# Sequential Substitutions in a Helical Binder for an HTH cro/C1-Type Domain

The target is an HTH cro/C1-type domain-containing protein from Micrococcales.

Target sequence: MERQTTAGEVLRRAREARRESLRQAAAQLEVAPSHLSRLERGEKSASKELLWRAARYYDLRPEDVGAQDVPEDIREILRAHPEIVWELRQRYGQ

Starting binder sequence: SKRLKRLVRDLLKLASNEEERTKLVKDVIAIFGAFALGFDVKRVLKDIFEEYKKMKGEKTAKRVIRIMKKLFKGYDLKEVLKVIEEN

Backbone model:
Amino acid sequence: MERQTTAGEVLRRAREARRESLRQAAAQLEVAPSHLSRLERGEKSASKELLWRAARYYDLRPEDVGAQDVPEDIREILRAHPEIVWELRQRYGQ
Amino acid sequence: SKRLKRLVRDLLKLASNEEERTKLVKDVIAIFGAFALGFDVKRVLKDIFEEYKKMKGEKTAKRVIRIMKKLFKGYDLKEVLKVIEEN
Repeated sequence: MERQTTAGEVLRRAREARRESLRQAAAQLEVAPSHLSRLERGEKSASKELLWRAARYYDLRPEDVGAQDVPEDIREILRAHPEIVWELRQRYGQ
Repeated sequence: SKRLKRLVRDLLKLASNEEERTKLVKDVIAIFGAFALGFDVKRVLKDIFEEYKKMKGEKTAKRVIRIMKKLFKGYDLKEVLKVIEEN
């Protein structure tokens, strides 16, 4: 069994949950609708840049779309601002 | 970029004092942090909007959110903070 939930499937579910057409979502993600359709069906892989844009657009976690580790610049800045991280966890964690 | 510098300038103009400037910077960091930590960015933006609406009125709050969304979608946090430091 080689299949698992793909980034494309996560994107499709997110789009459908927002009740958006392929055309609407593709415009926001700056790709052709046919390209987005193939990505969602698993016929193409998404570029790293597209995965980050999609996660931002759909309000998904980077790991949910197969994006890798937290970007180093964000990680370093958050380490310098522990009170911001604490507040975020208190207010939005759970 | 020239667009980033304009966005940051327009954002910082909305602060009337150092305390408000510090809050703007904190909120930008919080939006990127929420995304990176897997929290609901939409909730964070809504909460920021309501805080600014109370502090500065609805018109200013809408401007703050629009600019913060553009910064979040278009630029790296390090770039944004570097330009903030330059202003």

All structures and effects reported here are computed, the effects from scores of the modelled interface, and none has been measured by experiment.

## 1. Round 1: L37I, V41Y, F72Y

Three substitutions are made in the starting binder, the first parent sequence. In helix 2, Leu37 lies only lightly against the target's Val85, Leu88 and Arg89. In helix 3, Val41 has no steady contact. In helix 4, Phe72 packs against the target's Arg56. One would expect the L37I/V41Y/F72Y variant, compared with the parent sequence, to bind the target about as tightly, so the parent is kept. Ile37 stays at the same light contacts, Tyr41 gains a hydrogen bond to the target's Asp59, and Tyr72 still packs on Arg56, now with a backbone hydrogen bond to it. The new polar contacts bring no predicted gain, perhaps because they lie at the exposed edge of the interface.

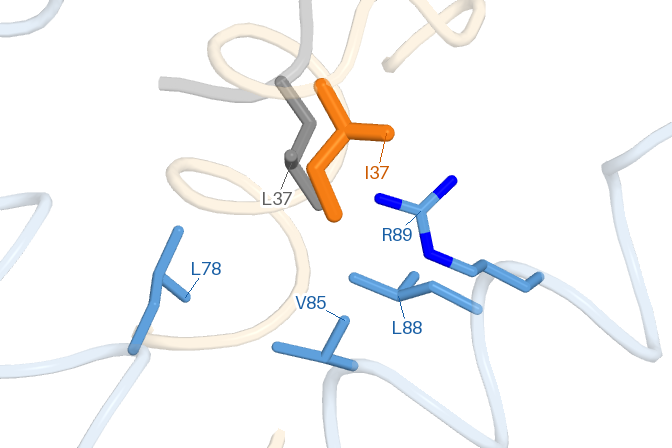
Close-up of L37I, with the old side chain in gray, the new one in orange, and the target's Leu78, Val85, Leu88 and Arg89 in blue. Dashes in these pictures mark polar contacts in a single prediction; a bond that most other predictions lack is treated as absent in the text.

## 2. Round 2: R43E, K73E, L77R

In helix 3, the parent's Arg43 hydrogen-bonds to the backbone of the target's Arg91 and packs on Tyr92. Lys73, in helix 4, grazes Gln28, Arg56 and Tyr57, while Leu77, in helix 5, packs on Ile77. With R43E, K73E and L77R together, the variant is predicted to engage the target much less strongly than the parent sequence does, and none is carried forward. Glu43 keeps only the Tyr92 packing. Arg77 forms salt bridges with the target's Glu49 and Asp73 but sits near the like-charged Arg56, and the contact with Ile77 is gone. Placing a charge where a nonpolar side chain had been is a likely cost, though the three changes are not separated.

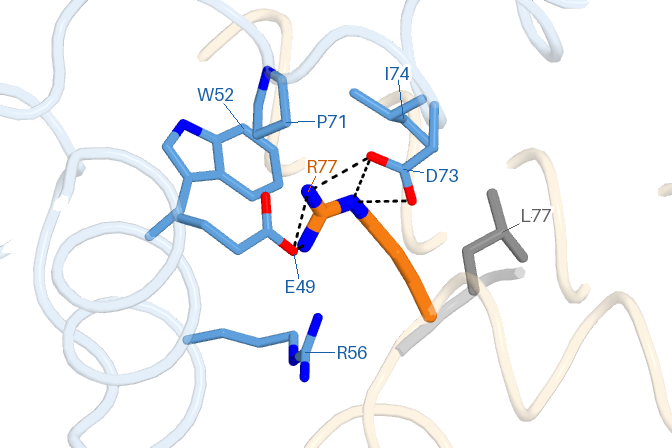
Close-up of L77R, the old binder laid onto the new pose, with the target's Glu49, Trp52, Arg56, Pro71, Asp73 and Ile74.

## 3. Round 3: F39L, Y75F

Phe39, in the loop after helix 2, packs on the target's Leu88, Arg89, Tyr92 and Gly93. Tyr75, in the loop after helix 4, has no steady contact. For the F39L/Y75F variant, predicted affinity for the target relative to the parent sequence rises, and both substitutions are carried forward. Leu39 keeps only Leu88 and Tyr92. Phe75 now packs on the target's Glu30 and makes a backbone hydrogen bond to Arg56, while the binder's Arg3 gains a salt bridge with Glu30. These added contacts may outweigh those lost at position 39, but the pair is not resolved into separate effects.

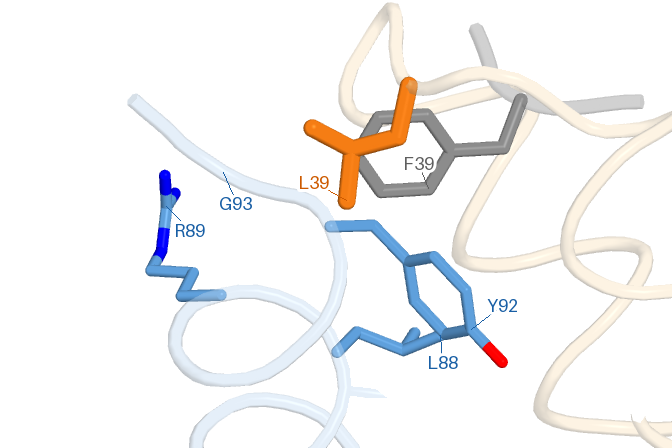
Close-up of F39L, with the target's Leu88, Arg89, Tyr92 and Gly93.

## 4. Round 4: A34Y, F35Q, L77M

Two neighbors in helix 2 change: Ala34, which just reaches the target's Leu88, and Phe35, which packs on Trp52, Ala55, Arg56 and Pro62. In helix 5, Leu77 packs on Ile77. Our model estimates that A34Y, F35Q and L77M together greatly diminish binding, and the parent sequence stands. Gln35 gains a hydrogen bond to the backbone of the target's Leu60 but loses Ala55. Tyr34 finds no steady contact, and Met77 packs on both Ile74 and Ile77. The loss of an aromatic ring at position 35 is a plausible cause, though not an isolated one.

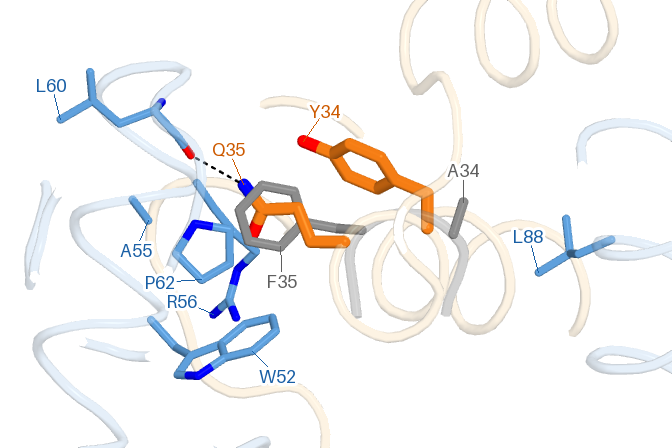
Close-up of F35Q and A34Y, with the target's Trp52, Ala55, Arg56, Leu60, Pro62 and Leu88.

## 5. Round 5: D27S, F35Y, D40S

Phe35 changes again, from the same packing against the target's Trp52, Ala55, Arg56 and Pro62. Asp27, in helix 2, and Asp40, in a loop, touch nothing steadily. The predicted grip of the D27S/F35Y/D40S variant on the target tightens, and all three substitutions enter the parent sequence. Tyr35 still packs on Trp52, Arg56 and Pro62, and its side chain hydrogen-bonds to the backbone of Leu60. Neither serine makes a steady contact. Tyrosine probably helps by combining an aromatic ring with a polar group, but the serines could also contribute.

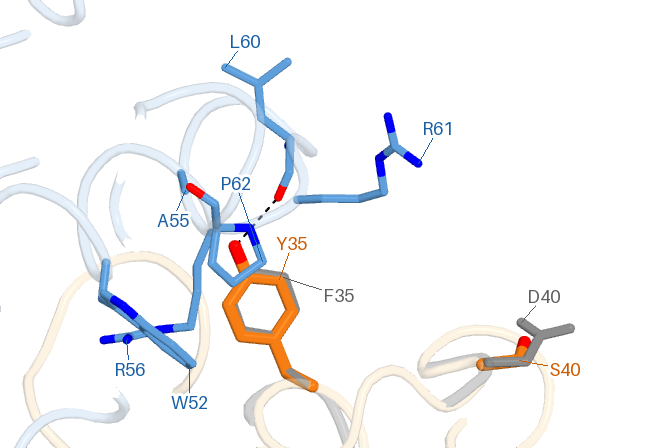
Close-up of F35Y and D40S, with the target's Trp52, Ala55, Arg56, Leu60, Arg61 and Pro62.

## 6. Round 6: A30V, R43I, V44A

Ala30, in helix 2, skims the target's Ile84 and Leu88. In helix 3, Arg43 hydrogen-bonds to the backbone of Arg91 and packs on Tyr92, which Val44 also contacts. One would expect the A30V/R43I/V44A variant, compared with the parent sequence, to bind the target more weakly, so it is set aside. Val30 adds no firm contact, and Ile43 and Ala44 both still pack on Tyr92. Ile43 cannot replace arginine's charge or hydrogen bond, which may explain the loss, but the other two changes remain possible causes.

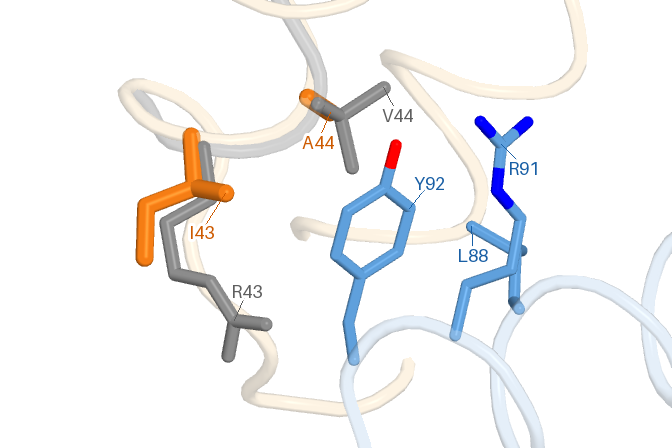
Close-up of R43I and V44A, with the target's Leu88, Arg91 and Tyr92.

## 7. Round 7: Y35F, F72K, K73D

Tyr35 returns to phenylalanine, putting at stake its hydrogen bond to the backbone of the target's Leu60. In helix 4, Phe72 packs on Arg56 and makes a backbone hydrogen bond to it, while Lys73 packs on Arg56 and Tyr57 and forms a salt bridge with Asp59. The Y35F/F72K/K73D variant is predicted to engage the target far less strongly than the parent sequence does, and it is not kept. Phe35 regains Ala55 but loses the Leu60 bond. Lys72 stays on Arg56, and Asp73 retains only Tyr57. Replacing a positive charge with a negative one near Asp59 is a likely contributor.

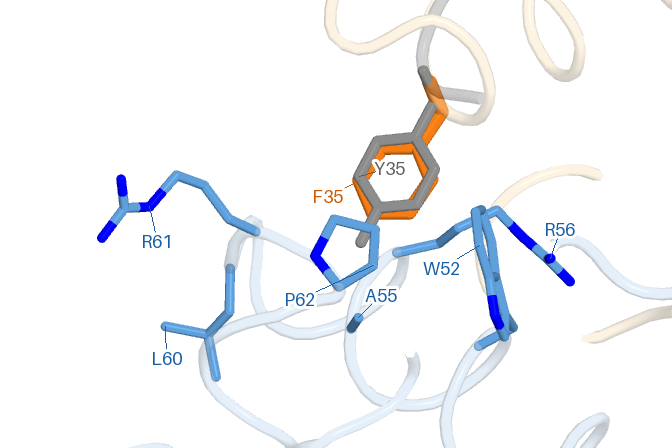
Close-up of Y35F, with the target's Trp52, Ala55, Arg56, Leu60, Arg61 and Pro62.

## 8. Round 8: R43K, K59E, K69R

Arg43 becomes lysine, starting from its hydrogen bond to the Arg91 backbone and its packing on the target's Tyr92. Lys59 and Lys69, both in helix 4, have no steady contact. For the R43K/K59E/K69R variant, predicted affinity relative to the parent sequence stays about level, and the parent is retained. Lys43 loses the hydrogen bond but keeps Tyr92, and the other two positions remain clear of the target. Lysine preserves the positive charge, which may be enough here.

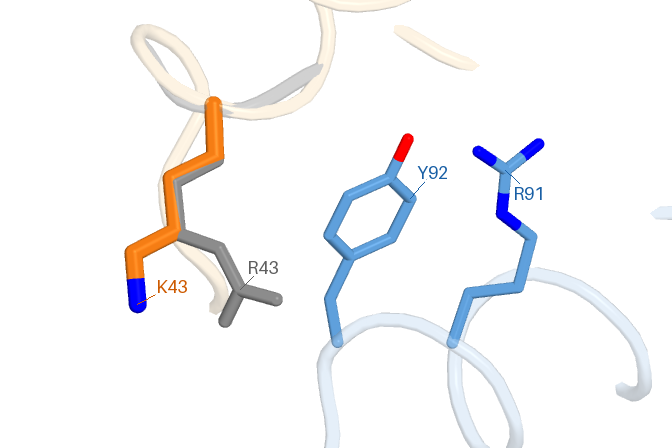
Close-up of R43K, with the target's Arg91 and Tyr92.

## 9. Round 9: R43K, K69R

The same lysine at position 43 is paired with K69R alone, leaving Lys59 in place. The contacts at stake are again Arg43's hydrogen bond to the Arg91 backbone and its packing on the target's Tyr92. Our model estimates that R43K and K69R leave binding about unchanged, and neither is adopted. Lys43 still packs on Tyr92 without the hydrogen bond, and Arg69 touches nothing steadily. That bond therefore appears to add little, since the packing and the charge both survive without it.

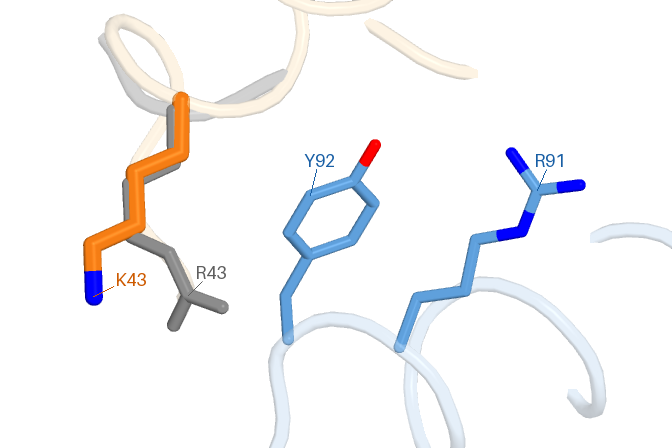
Close-up of R43K in the pair with K69R, with the target's Arg91 and Tyr92.

## 10. Round 10: R43K, K62E, M68I

R43K is now combined with two helix 4 changes, at Lys62 and Met68, neither of which has a steady target contact. Arg43 begins with its usual hydrogen bond to Arg91 and packing on the target's Tyr92. The predicted grip of the R43K/K62E/M68I variant neither tightens nor loosens appreciably, and the parent sequence is unchanged. Lys43 again keeps only Tyr92, while Glu62 and Ile68 stay out of contact. Positions this far from the interface would be expected to have little direct effect.

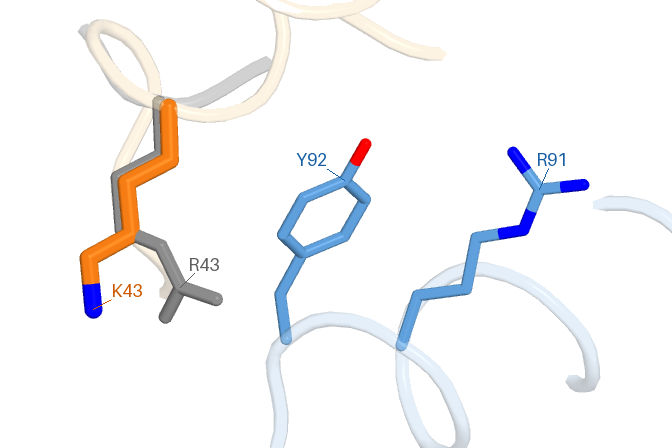
Close-up of R43K in the set with K62E and M68I, with the target's Arg91 and Tyr92.

## 11. Round 11: R3E, R43K, F72L

Arg3, in helix 1, hydrogen-bonds to the backbone of the target's Ala27 and Gln28 and forms a salt bridge with Glu30. Arg43 holds Arg91 and Tyr92, and Phe72 holds Arg56. One would expect the R3E/R43K/F72L variant, compared with the parent sequence, to bind the target much more weakly, and it is dropped. Glu3 has no steady contact. Lys43 keeps Tyr92, and Leu72 keeps both its packing and its backbone hydrogen bond to Arg56. The likeliest cost is the reversed charge facing Glu30, although F72L is not excluded.

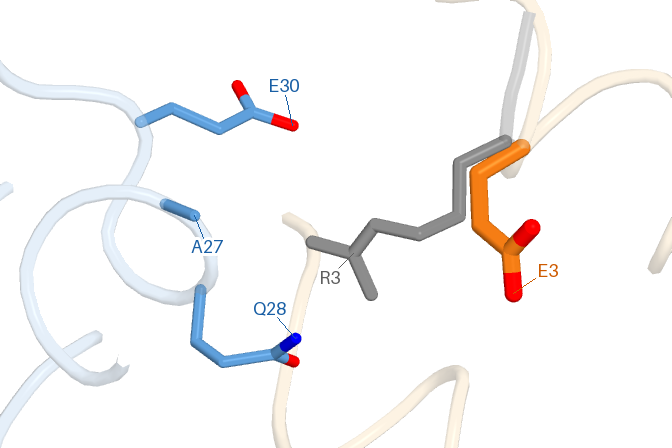
Close-up of R3E, with the target's Ala27, Gln28 and Glu30.

## 12. Round 12: F32H, V44A

Phe32, in helix 2, packs on the target's Arg56, and Val44, in helix 3, packs on Tyr92. The F32H/V44A variant is predicted to engage the target about as strongly as the parent sequence does, so the parent stays. His32 still packs on Arg56 and Ala44 on Tyr92, although the binder's Leu77 loses its contact with Ile74. Histidine is also aromatic, which may be why the Arg56 contact survives.

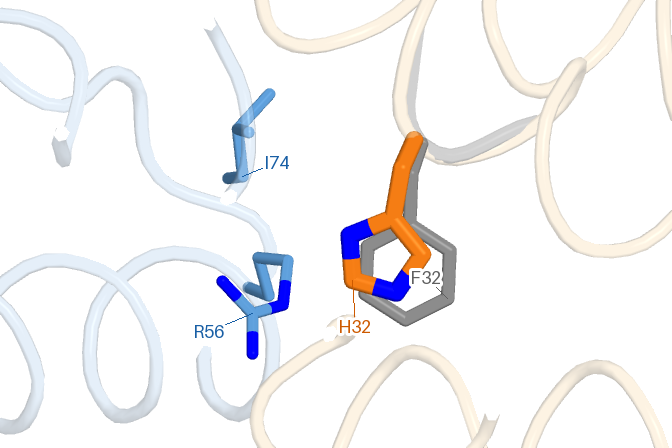
Close-up of F32H, with the target's Arg56 and Ile74.

## 13. Round 13: K26W, G33Y

Both positions are in helix 2. Lys26 packs on the target's Ile84, and Gly33 passes close to Leu78 and Leu88. For the K26W/G33Y variant, predicted affinity relative to the parent sequence falls sharply, and neither substitution is kept. Trp26 packs on His81 and Ile84. Tyr33 packs on Ile77, Leu78, Ile84 and Leu88 and hydrogen-bonds to the backbone of Ile77. Yet the binder's Ile29 loses all its packing on Ile77, His81 and Ile84. The bulky new rings may displace it.

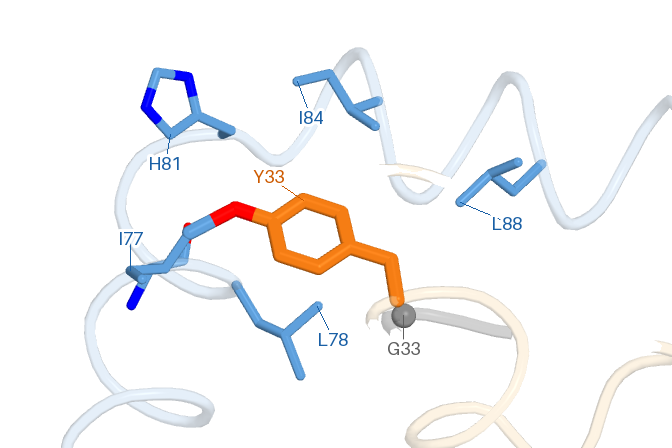
Close-up of G33Y, with the target's Ile77, Leu78, His81, Ile84 and Leu88.

## 14. Round 14: R3S, A30E, Y35F

Three contact positions change: Arg3, bound to the target's Ala27, Gln28 and Glu30; Ala30, lightly against Ile84 and Leu88; and Tyr35, with its packing and its hydrogen bond to the Leu60 backbone. Our model estimates that R3S, A30E and Y35F together strongly diminish binding, and the parent sequence is retained. Ser3 has no steady contact. The binder's new Glu30 packs on Leu88 but lies near the like-charged Glu87, and Phe35 loses the Leu60 bond. Loss of Arg3's salt bridge is one probable cause among three candidates.

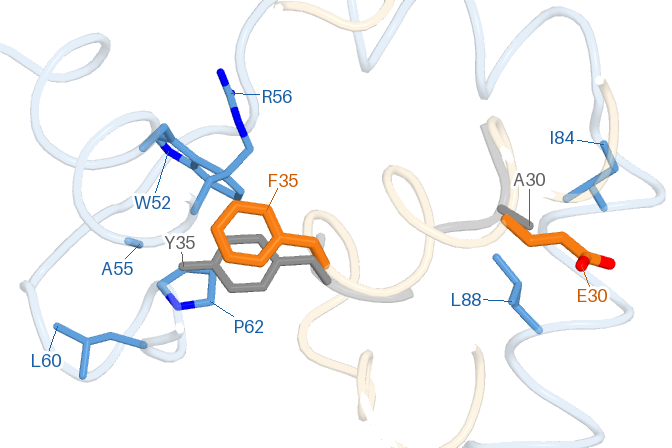
Close-up of Y35F and A30E, with the target's Trp52, Ala55, Arg56, Leu60, Pro62, Ile84 and Leu88.

## 15. Round 15: L37I, D76K, L81Q

In helix 2, Leu37 now packs on the target's Leu88. Asp76, in the loop before helix 5, forms salt bridges with Arg53 and Arg56, and Leu81, in helix 5, packs on Ile77. The predicted grip of the L37I/D76K/L81Q variant loosens greatly, and none of the three is carried forward. Ile37 shifts to Arg89, Lys76 packs on Glu49, and Gln81 stays on Ile77. Putting a positive charge in place of the acid that pairs with two arginines is the most evident liability.

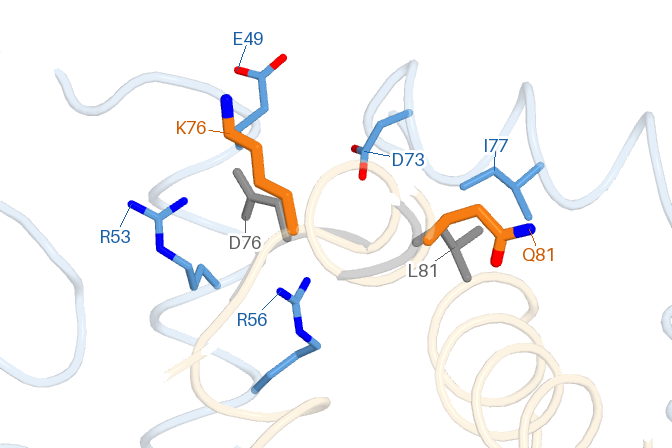
Close-up of D76K and L81Q, with the target's Glu49, Arg53, Arg56, Asp73 and Ile77.

## 16. Round 16: I67T, G74Y, E79D

Gly74, at the end of helix 4, comes near the target's Gln28, Glu30 and Arg53 without firm contact. Ile67, in helix 4, and Glu79, in helix 5, have no steady contact. One would expect the I67T/G74Y/E79D variant, compared with the parent sequence, to bind the target more tightly, and all three substitutions are carried forward. Tyr74 packs on Gln28 and Tyr57 and makes a backbone hydrogen bond to Arg53. Thr67 and Asp79 remain out of contact. The added aromatic surface is the probable source of the gain, though the set is not dissected.

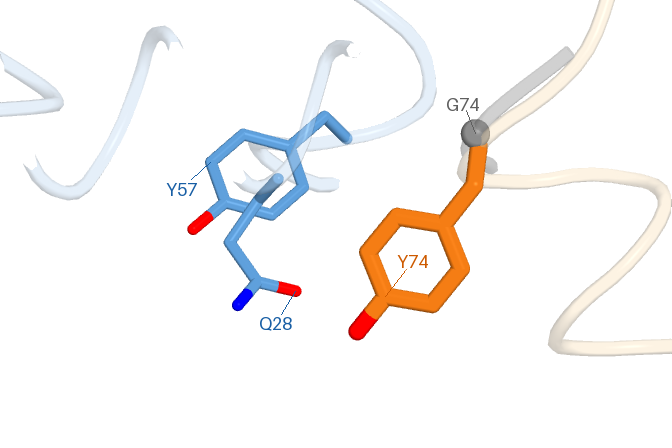
Close-up of G74Y, with the target's Gln28 and Tyr57.

## 17. Round 17: K73E, L77F

Lys73 packs on the target's Tyr57 and forms a salt bridge with Asp59. Leu77 packs on Ile74 and Ile77 and makes a backbone hydrogen bond to Asp73. The K73E/L77F variant is predicted to engage the target far less strongly than the parent sequence does, and both changes are rejected. Glu73 is left with only marginal contacts. Phe77 packs on Asp73, Ile74 and Ile77 but lacks the backbone hydrogen bond. Losing the positive charge opposite Asp59 is a likely reason, with L77F a possible second.

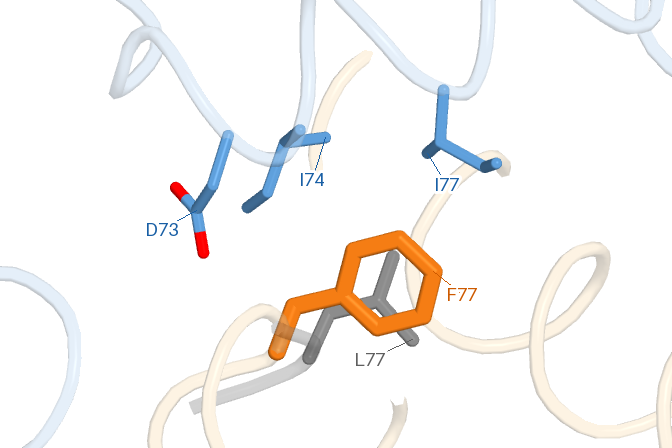
Close-up of L77F, with the target's Asp73, Ile74 and Ile77.

## 18. Round 18: V44W, F75N

Val44 packs on the target's Tyr92. Phe75 packs on Glu30 and makes a backbone hydrogen bond to Arg56. For the V44W/F75N variant, predicted affinity relative to the parent sequence falls steeply, and the parent sequence stands. Trp44 adds Leu88 to its Tyr92 contact. Asn75 keeps the backbone hydrogen bond but no longer packs on Glu30, and Arg43 loses its hydrogen bond to Arg91. Asparagine's smaller, polar side chain may fill the site poorly, though the tryptophan could also disturb helix 3.

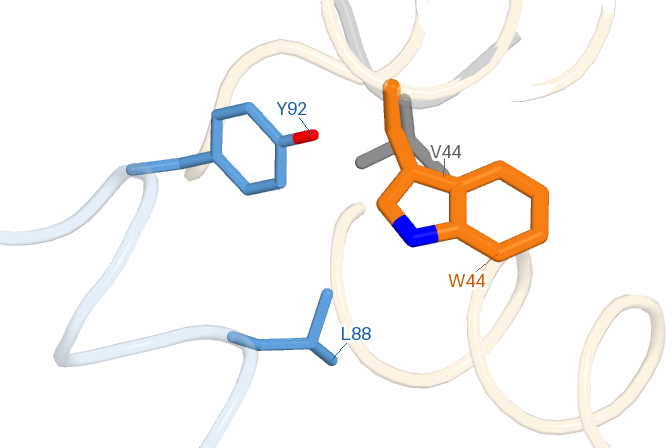
Close-up of V44W, with the target's Leu88 and Tyr92.

## Final design

The best design overall is the parent sequence from round 16, which carries F39L, Y75F, D27S, F35Y, D40S, I67T, G74Y and E79D. It is predicted to bind far more tightly than the starting binder, through an interface modelled with confidence.

Final binder sequence: SKRLKRLVRDLLKLASNEEERTKLVKSVIAIFGAYALGLSVKRVLKDIFEEYKKMKGEKTAKRVIRTMKKLFKYFDLKDVLKVIEEN

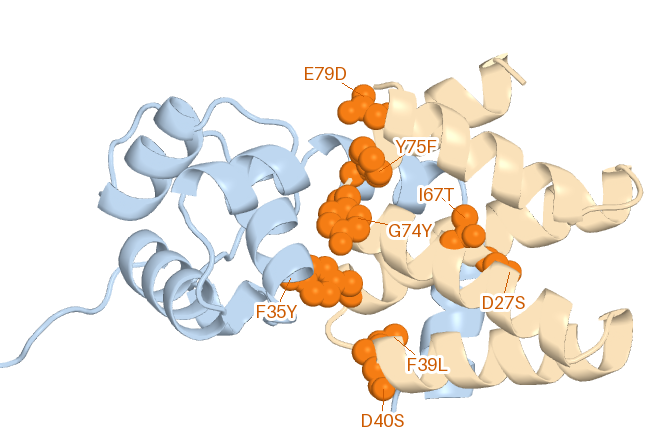
The whole final complex, with the target in pale blue, the binder in pale orange, and the side chains that differ from the start as orange spheres.

## What this target wants from a binder

The predictions favor matching charges around the rim. A positive side chain suits position 3, facing the target's Glu30, and position 73, facing Asp59: every set that removes either charge is predicted to be far weaker. Position 76 favors an acid beside Arg53 and Arg56, on the evidence of a single combined round.

Position 35 favors an aromatic residue against Trp52, Arg56 and Pro62, and tyrosine, which also reaches the Leu60 backbone, looks better than phenylalanine. Tyrosine at 74, phenylalanine at 75 and leucine at 39 each arrive in an improved set, so their individual shares are unknown.

Leucine at 77 suits the nonpolar patch of Ile74 and Ile77. Arginine, methionine and phenylalanine there all appear in much weaker sets, but never alone. Nearby, Ile29 needs room to reach Ile77, His81 and Ile84, which argues against large rings at both 26 and 33.

Other positions are more forgiving. Lysine replaces arginine at 43 with little predicted change, whereas isoleucine and glutamate appear only in weaker sets. Histidine is tolerated at 32. Alanine at 44 gives mixed results, and tryptophan there appears only in a much weaker set.

The main things to avoid are acids near Glu30, Asp59 or Glu87, a positive charge at 76, and added bulk that costs an established contact. Because nearly every round combines substitutions, these are preferences to test one at a time.